Review of a minibinder series against a Methanomassiliicoccales PRC-barrel domain-containing protein

The target, a PRC-barrel domain-containing protein or one domain of it: MELSSVDKKRVISKDGRELGVLYGSTIDTGKWTVLHILVNVSKDAAKELHIKKKLFKPIIINVSTDLVAVVGDVIQLRSTMKELDELF

The starting binder, 90 residues long: SESPFAPIQREFRRVYRALEEVARLAPRAGPRERRRLRRAIARGERVLRRLKREARREPAPQAEVNNFLLLLLAILSIGRRLDDALRAAS

In silico complex, binder last:
């Protein structure tokens, strides 16, 4: 059953490049804050970020919510793809 | 004065409690619990849409808006995965 399209939000860098789709998040339920989003990185973005690939496995990265600029139809990051590459 | 997001915070907690309750009962969850889960998910989706409308209408710290939007997205994702698991086990 498809519950909502919100679980598949695209994650877009500051420079308009697609990083991937929202996969999950880490939550501090004591403070009701989201610490990280988990992003299922697209194959194009994985190449661009020079992420080591494991055969037959999705590429999931943690992105601090400090890097999230806006949550709308997409999740807009405040980092460019180049800046993200430097973090991973 | 009261934050414009206070009603949304209350609805968020209601959705979270419903999901938590169903998750706690999951090994023995029956049709009633599965219906309750789906209603909670639907409510959470409505809360998310309301939050988006209120954020456009009223200036608020973006970090606070982002946090509530991400919380709702995370909770709905958990709810969807739980619903899938209960359906697969039936």
């Amino acid at each position: 059953m498809e519950l909502s399209s919100v679980d598949k939000k695209r994650v877009i860098s500051k420079d308009g490049r697609e990083l991937g789709v929202l996969y999950g998040s880490t939550i501090d339920t004591g403070k009701w804050t989201v610490l990280h989003i988990l992003v299922n990185v697209s194959k194009d973005a994985a190449k661009e970020l020079h992420i080591k690939k494991k055969l037959f496995k999705p590429i999931i990265i943690n992105v601090s919510t400090d890097l999230v600029a806006v949550v709308g139809d997409v999740i807009q990051l405040r980092s460019t793809m180049k800046e993200l590459d430097e973090l991973f | 004065s009261e934050s414009p997001f206070a009603p949304i915070q209350r609805e968020f907690r209601r959705v979270y409690r419903a999901l938590e309750e169903v998750a706690r009962l999951a090994p023995r969850a029956g049709p009633r619990e599965r219906r309750r889960l789906r209603r909670a998910i639907a409510r959470g989706e409505r809360v998310l849409r309301r939050l988006k409308r209120e954020a456009r209408r009223e200036p608020a710290p973006q970090a606070e808006v982002n946090n509530f939007l991400l919380l709702l997205l995370a909770i709905l994702s958990i709810g969807r995965r739980l619903d899938d698991a209960l359906r697969a086990a039936s």

The site spanned target strands carrying I27, W32, V34, I37 and V71, along with the N-terminal stretch from M1 to K9. Binder helix 3 lay across this largely hydrophobic surface, while helix 1 met target W32. All structures and binding outcomes here were computed, not measured. Each mutant was compared with its parent, the best design up to that point.

L70V shortened a helix 3 leucine that rested on target V34, I37 and V71. Once it was introduced, the design was predicted to be a far weaker binder, with no reliable placement on the target. The shorter, beta-branched valine probably could not fill this hydrophobic patch, and it also suits a helix less well.

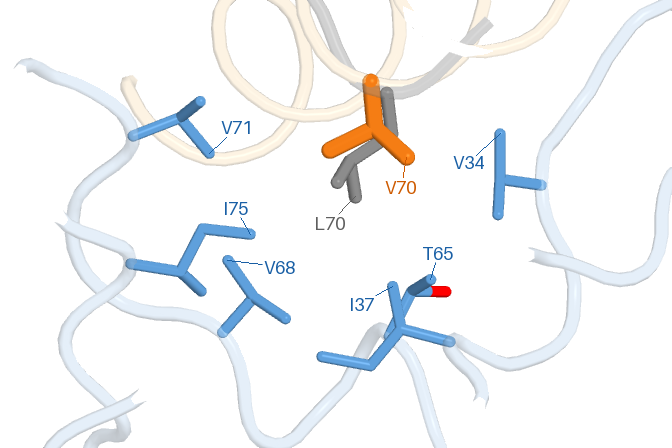
L70V, with the old side chain in gray, the new one in orange, and target residues including V34, I37 and V71 in blue. Here and below, any dashes link polar atoms that lie close in one sampled model; the description keeps to bonds found in a majority of the models.

K52M replaced a helix 2 lysine that sat near the like charge of target K9. The modeled complex suggested that binding was about unchanged, and the parent was kept. Methionine made no lasting target contact, so any repulsion it relieved was probably minor.

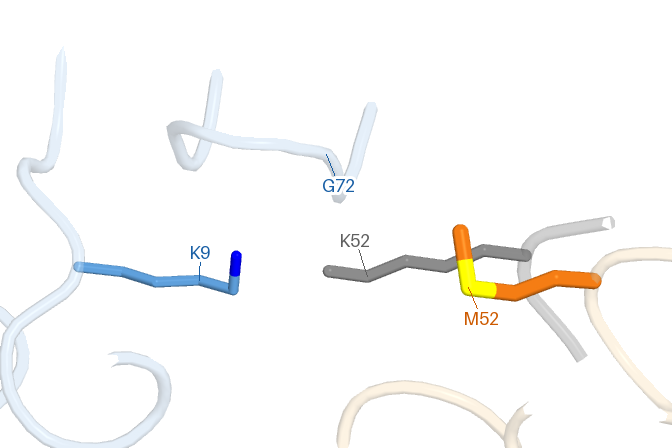
K52M shown with target K9 and G72.

Q9R changed a helix 1 glutamine that had no consistent contact with the target. After this mutation, the binder was predicted to bind tighter, and the mutant became the parent. Arginine lay against target W32 and hydrogen-bonded to its backbone, a bond that binder N67 gave up. Binder N67 and R80 gained packing against target V34 and V6, respectively, and binder R81 hydrogen-bonded to target S4. Arginine's reach probably let it engage both the tryptophan and its main chain.

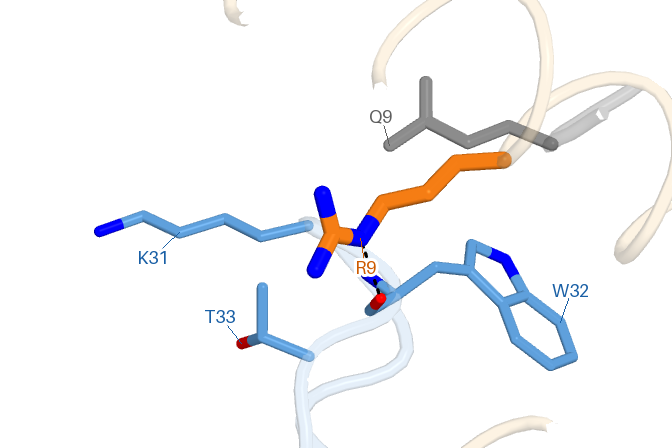
Q9R beside target K31, W32 and T33, with the earlier binder superimposed on the new pose.

N67Q lengthened a helix 3 asparagine that touched target T33 and V34 and hydrogen-bonded to the V34 backbone. When it was modeled, the complex was destabilized, so asparagine stayed. Glutamine kept those contacts and added a hydrogen bond to target T65, but binder S77 and R80 lost packing against target V6, and binder R81 lost its bond to target S4. Accommodating the extra methylene may have shifted the far end of the helix.

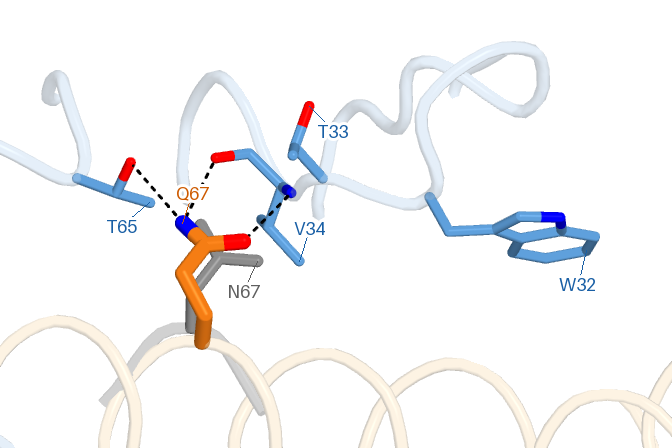
N67Q among target W32, T33, V34 and T65.

N67Y put an aromatic ring in place of the same asparagine, beside target T33 and V34. With it, the design became a much weaker predicted binder and had no dependable bound arrangement. Tyrosine was probably too bulky for a position so close to the target backbone.

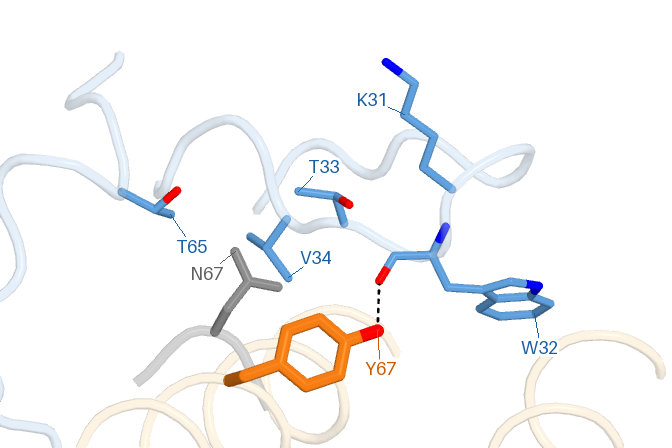
N67Y with target W32, T33, V34 and T65.

N67Q was then paired with R80Y, changing both the asparagine at target T33 and V34 and a helix 3 arginine that touched target V6. The modeled complex suggested that the pair loosened binding, and neither was kept. Glutamine again bonded to target T65 and tyrosine covered target L3 and V6, but binder S77 lost its hold on target V6, and binder I78 left target L3. R80Y evidently did not make up for N67Q, though its own effect was not isolated.

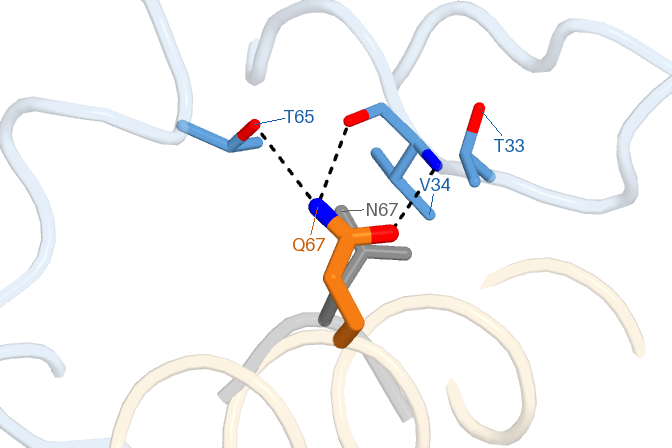
The N67Q half of the pair, with target T33, V34 and T65.

N66I and N67L replaced neighboring helix 3 asparagines, the first hydrogen-bonded to the backbone of target V68 and A69, the second to that of target V34. After both mutations, the binder was expected to bind far more loosely, and no trustworthy pose emerged. Hydrocarbon side chains cannot make those bonds, a plausible cause, although the loss could not be divided between them.

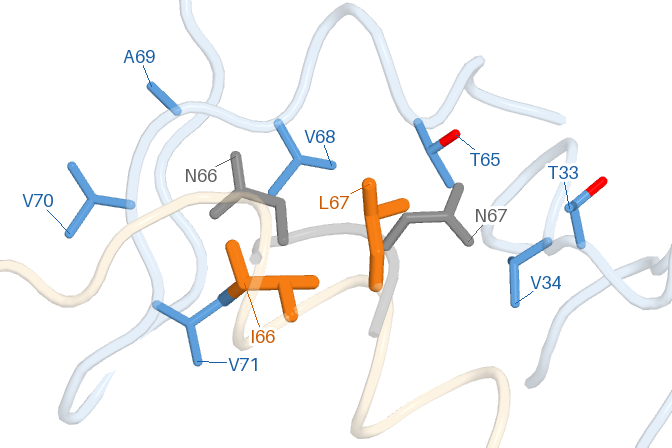
N66I and N67L facing target T33, V34, V68, A69 and V71.

L70E placed a carboxylate where the binder's leucine met target V34, I37 and V71. When it was modeled, the complex was greatly destabilized, and the binder's position became uncertain. Burying a charge among these nonpolar residues was probably costly. Together with L70V, this suggested that both size and hydrophobicity mattered here.

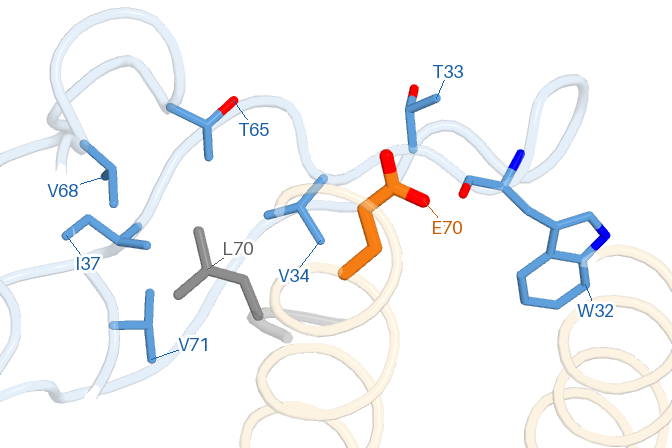
L70E surrounded by target V34, I37, T65, V68 and V71.

R9F and N66Y exchanged the binder arginine at target W32 and the asparagine at target V68, A69 and V71 for aromatic residues. Once they were introduced, the design was predicted to be a far weaker binder, with no convincing docked structure. Losing hydrogen bonds to the target backbone at two places may explain this, but neither mutation was tested alone.

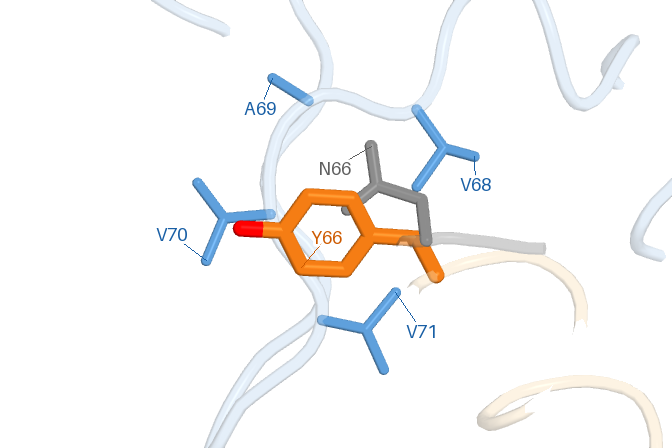
N66Y alongside target V68, A69, V70 and V71.

Y16L swapped a helix 1 tyrosine lying against target M1 and W32 for leucine. The modeled complex suggested much looser binding, and tyrosine was retained. Leucine touched only target W32, while binder N67 lost packing against target V34, and binder S77 and R80 against target V6. The broad ring may have helped seat the whole binder.

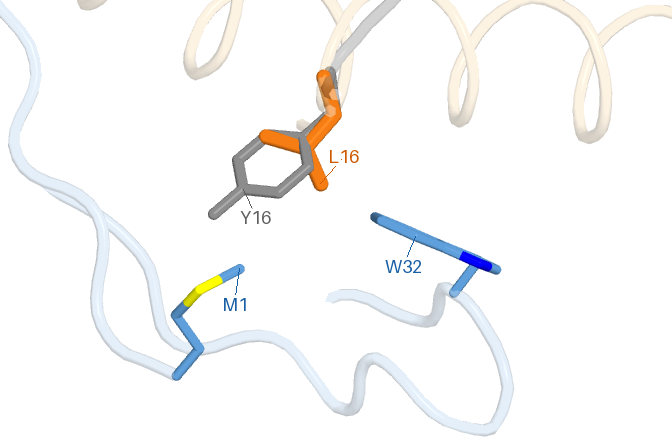
Y16L next to target M1 and W32.

L72G removed a helix 3 side chain that had no regular target contact. After this mutation, the binder was expected to bind tighter, and it became the new parent. Glycine made no contact either, but binder Y16 reached target T29, binder R17 reached target W32, and binder L70 reached target V68. Binder S77 and R81 lost contacts with target V6 and S4. A small change in helix packing was possible, but the contacts did not clearly explain the gain, and glycine usually destabilizes helices.

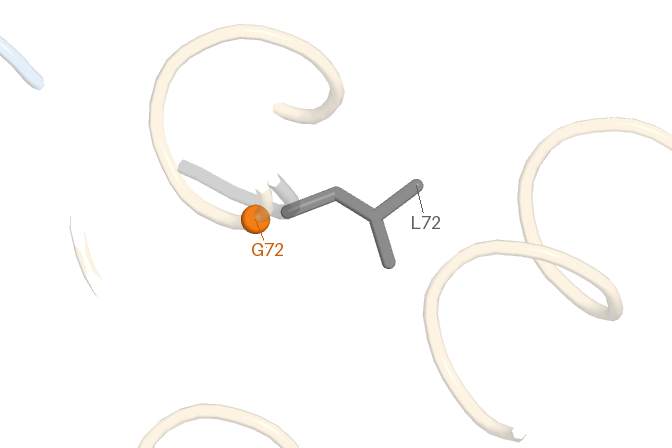
L72G, with no target residue near enough to be drawn.

Y16F and L69V removed the hydroxyl from the binder tyrosine at target T29 and W32 and shortened a helix 3 leucine at target V71. When they were modeled, the complex was destabilized, and both were dropped. Phenylalanine kept target W32 but traded T29 for M1, while valine still touched target V71. Binder R17, N67 and L70 each lost some packing. Either mutation, or both, could have disturbed the fit.

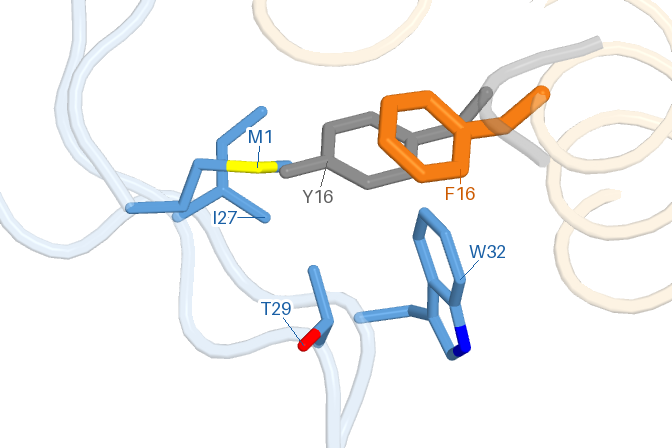
Y16F with target M1, I27, T29 and W32.

F68M and S77M altered two helix 3 residues, neither in persistent contact with the target in this parent. With both in place, the design became a tighter predicted binder and was carried forward. Binder M68 stayed off the interface, whereas M77 settled against target V6, D7, L22 and Y23. Binder R81 gained a salt bridge to target D7, and binder R9 regained its bond to the target W32 backbone. Filling the partly hydrophobic surface near target L22 was the more visible explanation, but F68M may also have contributed.

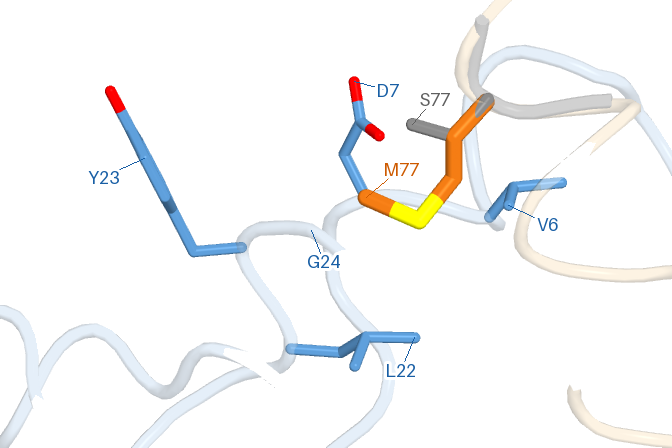
S77M beside target V6, D7, L22, Y23 and G24.

R17T and L73I changed a helix 1 arginine touching target W32 and a helix 3 leucine touching target K9. The modeled complex suggested essentially no change in binding, so the parent stood. Threonine no longer reached the target, while isoleucine kept target K9 and added V6. Binder L76 also gained target V6, but binder M77 and R81 lost contact with target D7. Gains and losses may have canceled.

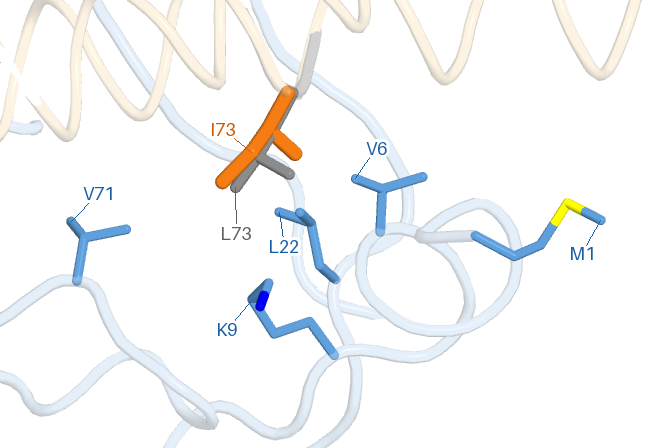
L73I near target V6, K9, L22 and V71.

R80M replaced a binder arginine that lay along target L3, S4 and D7 and formed a salt bridge with D7. After the mutation, the binder was predicted to bind about as before, and arginine was kept. Methionine contacted target L3, V6 and D7. Nonpolar packing may have compensated for the salt bridge, or the bridge may have been worth little.

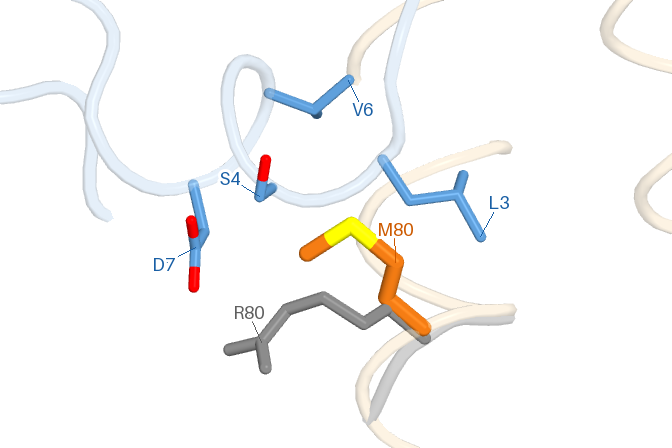
R80M with target L3, S4, V6 and D7.

N67H substituted histidine for the binder asparagine that touched target T33 and bonded to the target V34 backbone. When it was modeled, the complex was destabilized, and the mutation was set aside. Histidine only grazed target V34 and T65, and the backbone bond was gone. Its rigid ring probably could not reproduce the geometry of the small amide.

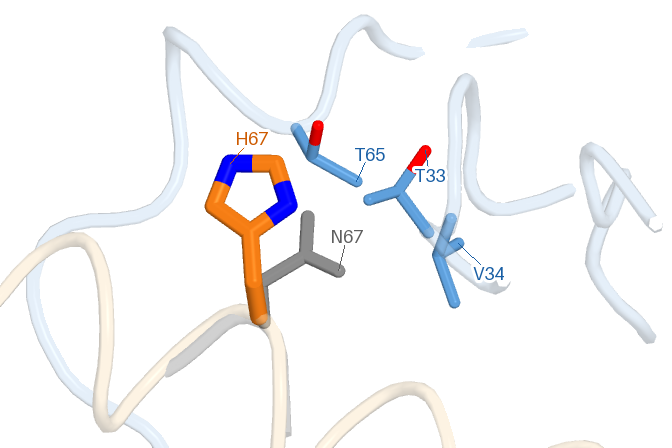
N67H opposite target T33, V34 and T65.

The best design overall carried Q9R, F68M, L72G and S77M, and was predicted to bind far better than the starting binder: SESPFAPIRREFRRVYRALEEVARLAPRAGPRERRRLRRAIARGERVLRRLKREARREPAPQAEVNNMLLLGLAILMIGRRLDDALRAAS

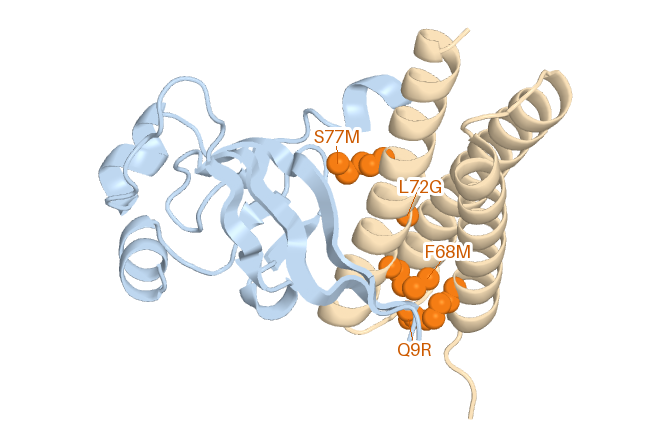
The whole final complex, with the target in pale blue, the binder in pale orange, and side chains that differ from the start as orange spheres.

The predictions favored a helix with a hydrophobic center and small amides bonded to the target backbone. At binder position 70, leucine suited target V34, I37 and V71, flanked by binder L69 and L71. At binder position 67, asparagine outranked glutamine, histidine and tyrosine. Binder N66 also appeared worth keeping for its bonds to target V68 and A69, although it was only changed in pairs. Around target W32, the models preferred a long hydrogen-bond donor, arginine, at binder position 9 and tyrosine at 16.

Methionine at binder position 77, facing target V6, L22 and Y23, was favored in combination with binder M68, and glycine at 72 was favored for unclear reasons. Binder positions 52 and 80 tolerated methionine, and 17 and 73 tolerated a joint change. The predictions argued against a shorter or charged residue at binder position 70, anything larger than asparagine at 67, and loss of the aromatic ring at 16.